Target: UPF0235 protein A2Y54_04440, from Chloroflexota.

Target sequence: MVRKFTLHDGKRGSALTLRVTSRASRNAIVGVLNDGTIKVHLKAPPVNDKANQALIGLLAEVLQVAKSRIDIIAGATGRDKLVSVLDMDTSVAHKRIVAHIEEID

Starting minibinder sequence: SLKEIKEKQKELMERLEKNEGEEVVKEVFKEFIKLWEEFVKLIEEHDEEESELAVMARSAFTSQFSFIISLLEAIKKQQ

Folding the sequences together gives this model.
């Protein structure tokens, strides 16, 4: 890294990998795979705006952050998606997701 | 192949560590995204096998993307 900025300055972004199943009966986070991938069920097929907005809304609710902190940075039209969450450590994001799953079961 | 994916992960990280500014970081970011898409395709062809190489590659992607996103954030805040 160059001297002008460092990743260890307390500035944190996190990346989450998601696997979306589009044929589900409800919008829900349903689990975490062995490699850390987050399994998500969405009612709609993987269409552009509406399904992706539902996904962002779901994540914002579970992570307790504003929707503006969440971006789909890759796989917007695919099953596998890469999502960024600003100002949140990846381990914190996963911990909140796991806690959420355990509370609704 | 997964070996090729891991080799490219290394190469991109080396370019990122030589970081000369926002444009280079954005360029490397795009290349990591393409590589991730290739990886996802490869895993989909196989039943998301729990092979050590696949698990390591996916874990590395998560760390690498978190690193790049944090770097882009830092650059924006210094503007």
């Amino acid at each position: 890294m160059v001297r002008k900025f460092t990743l260890h300055d307390g500035k944190r972004g996190s990346a989450l990998t998601l696997r979306v199943t589009s044929r589900a009966s409800r919008n829900a986070i349903v689990g975490v795979l062995n490699d850390g991938t987050i399994k998500v069920h969405l009612k709609a097929p993987p269409v552009n705006d509406k399904a992706n907005q539902a996904l962002i809304g779901l994540l914002a609710e579970v992570l307790q952050v504003a929707k503006s902190r969440i971006d789909i940075i890759a796989g917007a039209t695919g099953r596998d998606k890469l999502v960024s969450v600003l100002d949140m450590d990846t381990s914190v994001a996963h911990k909140r997701i796991v806690a959420h799953i355990e509370e609704i079961d | 192949s997964l070996k090729e994916i891991k080799e490219k992960q290394k190469e991109l990280m080396e370019r990122l560590e030589k970081n000369e500014g926002e444009e280079v970081v954005k360029e490397v970011f795009k290349e990591f995204i393409k590589l991730w898409e290739e990886f996802v395709k490869l895993i989909e062809e196989h039943d998301e096998e729990e092979s050590e190489l696949a698990v390591m590659a996916r874990s590395a992607f998560t760390s690498q993307f978190s690193f790049i996103i944090s770097l882009l954030e830092a650059i924006k805040k210094q503007q």

All structures were computer-generated, and their effects on binding were predicted, never measured.

## Step 1: W36F + I43V

The modeled complex suggested that W36F + I43V loosened binding relative to the starting design. On binder helix 2, W36 had rested against target A74, D80, K81 and L82. The smaller phenylalanine no longer reached D80, while position 43 had no steady contact with either side chain. Reduced coverage by the ring was the likelier cause, though the swaps were not separated.

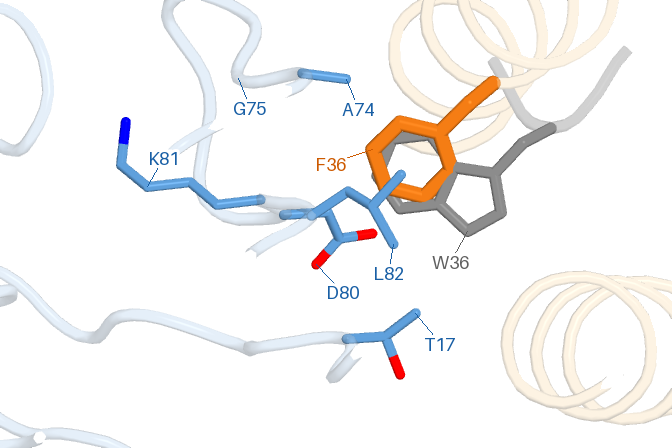
W36F beside target A74, D80, K81 and L82, with the old side chain gray, the new one orange and the target's residues blue. Throughout, dashed lines are the polar contacts of just the one model drawn; the text goes by what most predictions agree on, which may be fewer bonds.

## Step 2: S66V + Q78N

Scoring S66V + Q78N suggested poorer binding than the starting design. On binder helix 3, S66 had hydrogen-bonded to the backbone of target A15 and to target T90. Valine, which has no hydroxyl, only packed against target S14 and A15. Binder position 78 went from grazing target F5 to grazing H8, so the lost hydrogen bonding seemed the more important change.

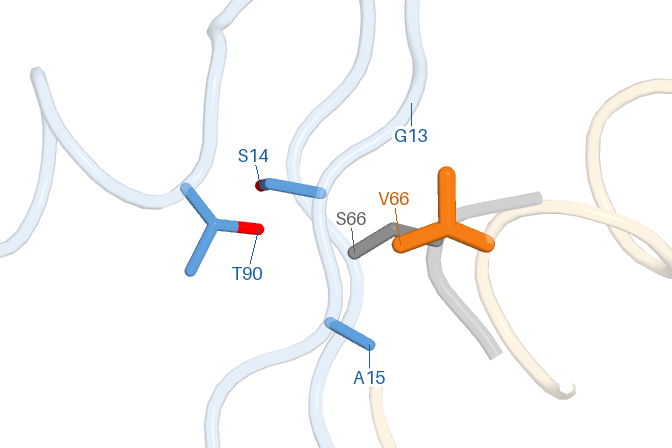
S66V with target S14, A15 and T90.

## Step 3: W36Y + T62K

Following W36Y + T62K, the target was predicted to be bound less well than by the starting design. Binder Y36 kept target L82 and reached T17, but left A74, D80 and K81. On helix 3, where T62 had made only light contact, lysine packed on target T17 and hydrogen-bonded to the backbone of target D35. The binder shifted, and its L71 came off target F5. Either swap could have caused the move, but replacing tryptophan had again coincided with a decline.

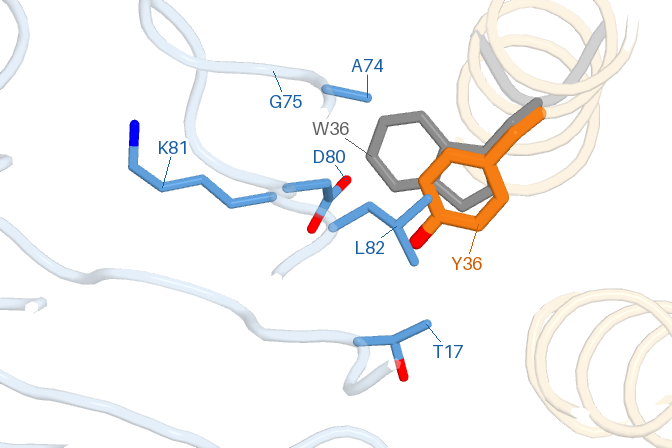
W36Y with target T17, A74, D80, K81 and L82.

## Step 4: F32L + F65L

Variant F32L + F65L had higher predicted affinity than the starting design and became the current lead. On helix 3, L65 packed against target L82 just as phenylalanine had, and neighboring binder S66 gained contact with target S14. Position 32, on helix 2, had no steady target contact before or after. The smaller leucines may have let the helices settle more closely against the target, although the contacts said little about why.

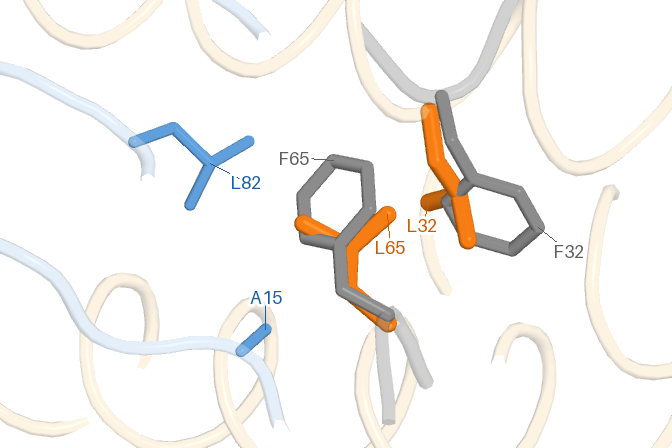
F65L and F32L, shown with target A15 and L82.

## Step 5: I33F + I69H

As a variant of the current lead, I33F + I69H was predicted to be a far weaker binder. No reliable bound arrangement emerged, so the new contacts were unknown. Binder I69, on helix 3, had lain against target G13, A15 and S84, while I33, on helix 2, had brushed target I73, A74 and L82. A polar imidazole may have fitted poorly against those small strand residues, or the phenyl ring may have crowded its own site.

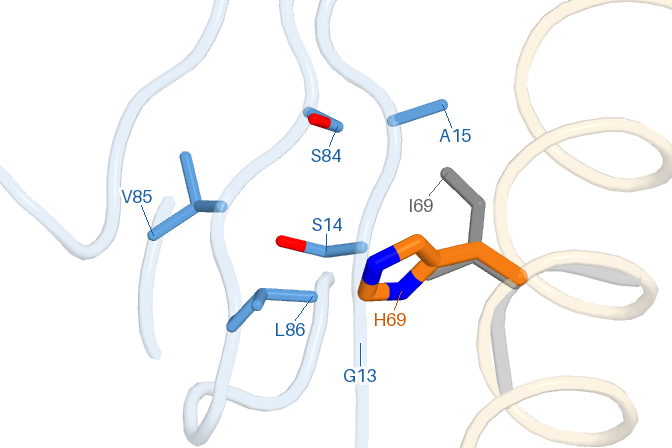
I69H laid onto the earlier design's pose, with target G13, A15 and S84.

## Step 6: S59I + T62V

The modeled complex suggested that S59I + T62V tightened binding, and this variant became the current lead. Both swaps removed a hydroxyl from helix 3. Binder S59 had only skimmed target D35, whereas isoleucine packed against it. V62 kept threonine's shape and its light contact with target A15, T17 and T90. Added nonpolar packing plausibly outweighed the accompanying loss of packing and a salt bridge between binder E44 and target R79.

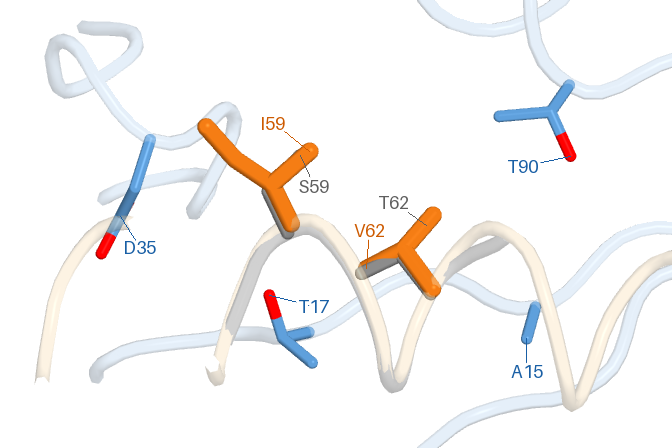
T62V and S59I with target A15, T17, D35 and T90.

## Step 7: E73S + K77S

Scoring E73S + K77S suggested unchanged binding, and the current lead stayed. Late in helix 3, shortening E73 gave up packing on target L86 for a faint contact with target K11. Binder S77 packed on K11 without the like-charge pairing that lysine had brought, and binder L71 regained target F5. These changes may have canceled, or this end of the helix may have contributed little.

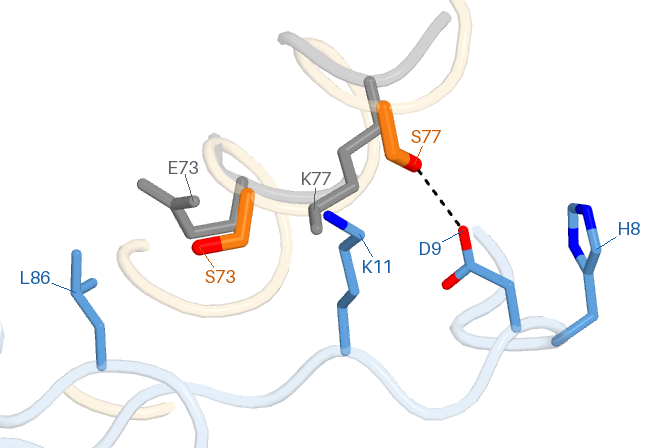
K77S and E73S with target K11 and L86.

## Step 8: E44V + E49D

Following E44V + E49D, the target was predicted to be bound far less well than by the current lead. The variant could not be placed on the target with confidence. Binder E49, in the loop between helices 2 and 3, had formed salt bridges with target R19 and R79, while E44, on helix 2, had been just within reach of R79. Aspartate kept the charge but shortened the side chain, and valine removed a nearby acid. Together they may have left the arginines without suitable partners.

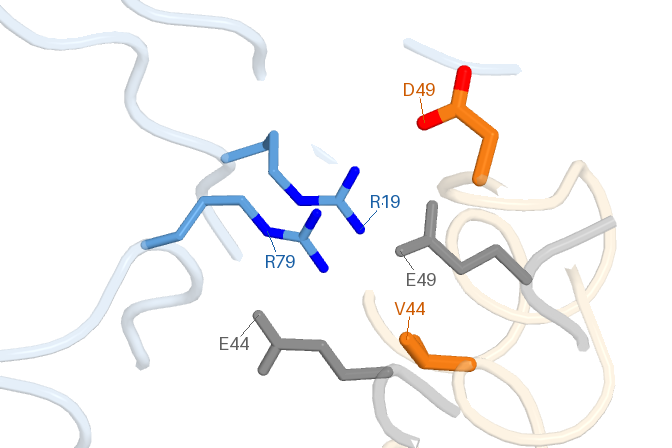
E49D and E44V laid onto the earlier design's pose, with target R19 and R79.

## Step 9: E37L + K77L

Variant E37L + K77L had predicted affinity similar to the current lead's and was not kept. On helix 2, L37 packed against target A74, which glutamate had only brushed. Binder L77 replaced the like-charge encounter with target K11 by packing on it. Both changes looked favorable, so the contacts did not explain why no gain followed.

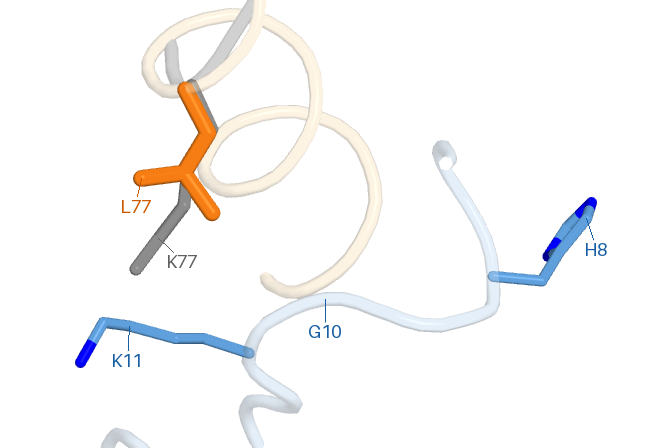
K77L with target H8, G10 and K11.

## Step 10: I69M + L71M

As a variant of the current lead, I69M + L71M was expected to bind far more weakly. Binder M69 still touched target G13 and S84 but exchanged A15 for S14. Position 71, also on helix 3, had no steady target contact with either residue. Flexible methionine may have filled the site over A15 less well than branched isoleucine, though an effect of L71M within the binder remained possible.

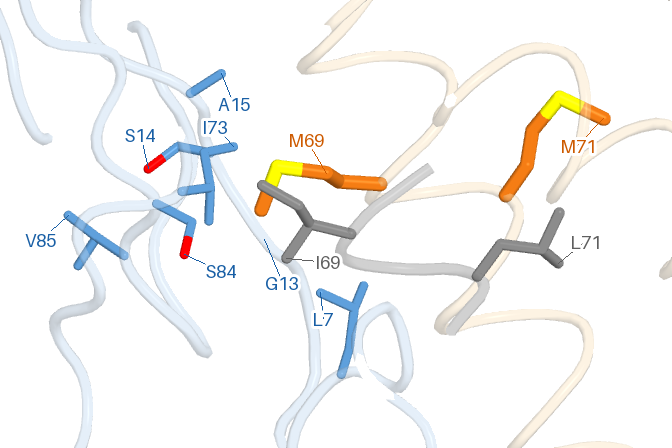
I69M and L71M, shown with target G13, S14, A15 and S84.

## Step 11: D47G + V55H

The modeled complex suggested that D47G + V55H strengthened binding, making it the current lead. Early in helix 3, V55 had simply packed on target D35. Histidine kept that packing and added a hydrogen bond, a natural match for a carboxylate. Binder position 47 had no steady target contact, but glycine may have let its loop adjust: binder E50 took over the salt bridge to target R19 from E49. Binder W36 also gained contact with target G75. Either swap could have contributed.

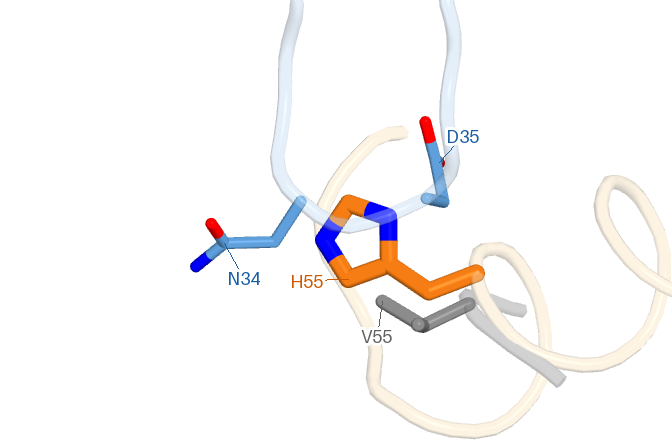
V55H with target N34 and D35.

## Step 12: I59V + S66M

Scoring I59V + S66M suggested much poorer binding than the current lead. Binder V59 still packed on target D35. Binder M66 packed on target A15 and T90, but lost serine's hydrogen bonds to them and its contact with S14. Binder F29 also left target I73, and I69 left target A15 and S84. The longer side chain may have propped the surfaces apart. Together with step 2, this pointed to a need for serine's hydroxyl.

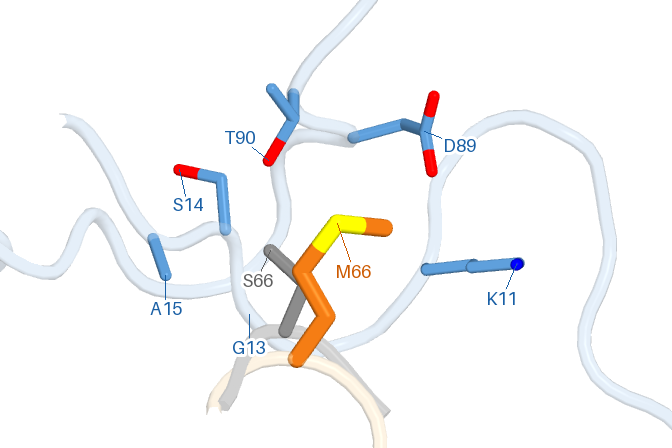
S66M with target S14, A15 and T90.

## Step 13: S63G + I69M

Following S63G + I69M, the target was predicted to be bound less well than by the current lead. Binder M69 again traded target A15 for S14 while keeping G13 and S84. Position 63 had no steady target contact, although glycine could have destabilized helix 3. Seeing a decline with a different companion swap strengthened the case that position 69 preferred isoleucine.

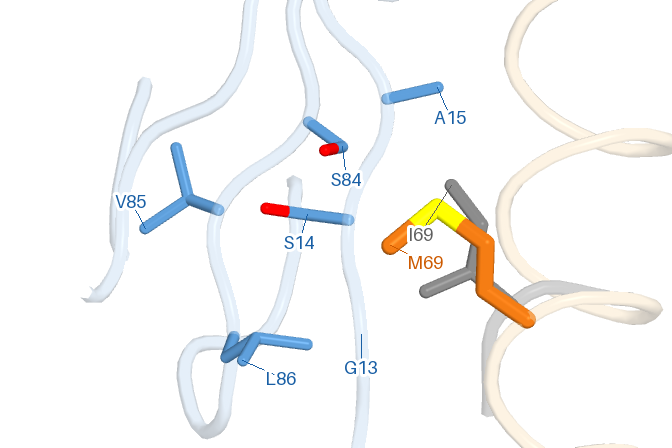
I69M with target G13, S14, A15 and S84.

## Step 14: E20R + E50K

Variant E20R + E50K had lower predicted affinity than the current lead. Both swaps reversed a charge in a binder loop. R20 lost glutamate's faint contact with target V2 and K4, and K50 lost the salt bridge to target R19, which passed back to binder E49. The hydrogen bond from binder H55 to target D35 disappeared, as did packing of binder W36 on target G75 and binder V62 on target T17. Positive charge probably suited neither basic patch.

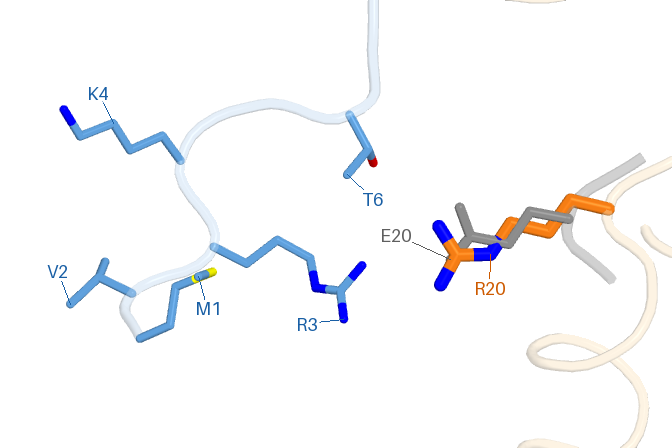
E20R with target V2 and K4.

## Step 15: E14S + E37D

As a variant of the current lead, E14S + E37D was predicted to be about as effective a binder and was not kept. Position 14, on helix 1, had no steady target contact. Binder D37 grazed target A74 as glutamate had, and G75 too. Elsewhere, binder W36 exchanged target G75 for T17, binder S70 gained target L7, and binder K77 lost a salt bridge to target D87. As in step 9, position 37 appeared tolerant.

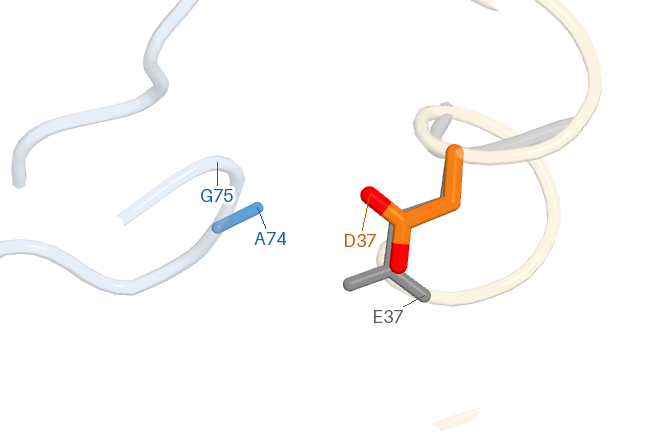
E37D with target A74 and G75.

## Step 16: L65I + K77E

The modeled complex suggested that L65I + K77E left binding about unchanged, so the current lead stayed. Binder I65 kept target L82 and added A15, while binder V62 lost target T17. K77 had bridged to target D87 while lying near the like-charged R12, and glutamate bridged to R12 instead. With both charges on offer from the target, the reversal seemed merely to exchange partners.

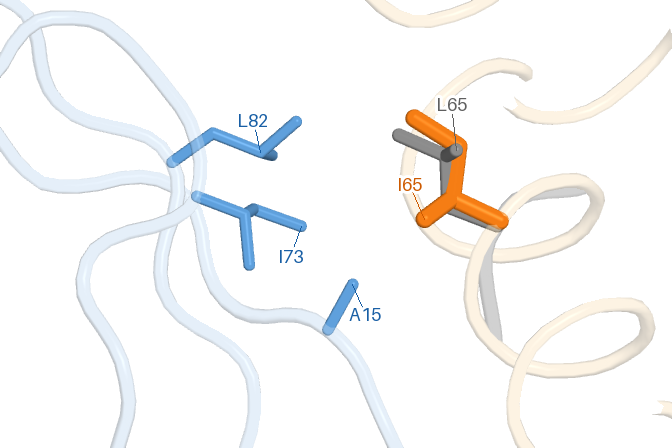
L65I with target A15, I73 and L82.

## Step 17: E49S + E50Y

Scoring E49S + E50Y suggested poorer binding than the current lead. Binder E49 had formed a salt bridge with target R79, and E50 with target R19. Neither neutral replacement held a steady target contact. As in step 14, binder H55 lost its hydrogen bond to target D35, and binder W36 and V62 came off target G75 and T17, respectively. The acidic loop therefore appeared to help seat the neighboring helices.

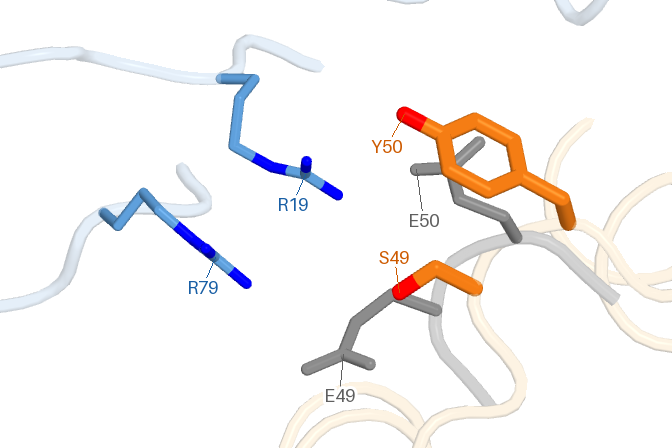
E49S and E50Y with target R19 and R79.

## What the target favored

The best design came from step 11 and carried F32L + D47G + V55H + S59I + T62V + F65L. It was predicted to bind far better than the starting design, with a confidently modeled interface.

Final sequence: SLKEIKEKQKELMERLEKNEGEEVVKEVFKELIKLWEEFVKLIEEHGEEESELAHMARIAFVSQLSFIISLLEAIKKQQ

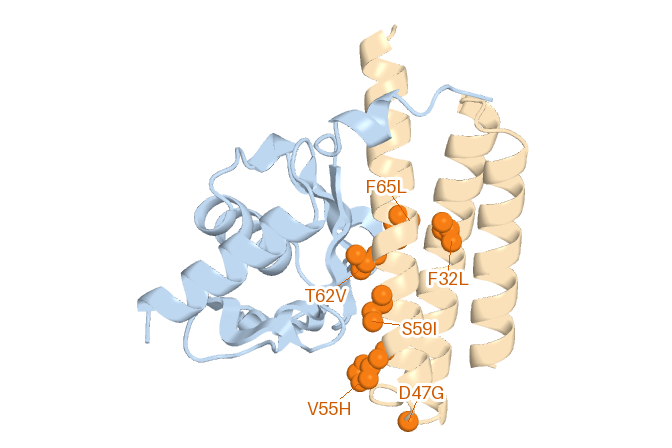
The final complex, with the target pale blue, the binder pale orange and the side chains that differ from the start as orange spheres.

Because swaps came in pairs, individual preferences remained inferences. On binder helix 2, the predictions favored tryptophan at 36, spread across target A74, G75, D80, K81 and L82. On helix 3, they favored serine at 66 for hydrogen bonding to the target A15 backbone and T90, isoleucine at 69 over target G13, A15 and S84, and leucine or isoleucine at 65 against target L82. Around target D35, they favored a hydrogen-bonding histidine at binder 55 and isoleucine at 59, alongside the untested salt bridge from binder R58, with valine at 62 against target T17. Glutamates at binder 44, 49 and 50 suited target R79 and R19.

Binder positions 37 and 77 tolerated varied chemistry. The predictions argued against smaller rings at binder 36, nonpolar residues at 66, methionine or histidine at 69, and shortening, neutralizing or reversing the acids that faced the target's arginines.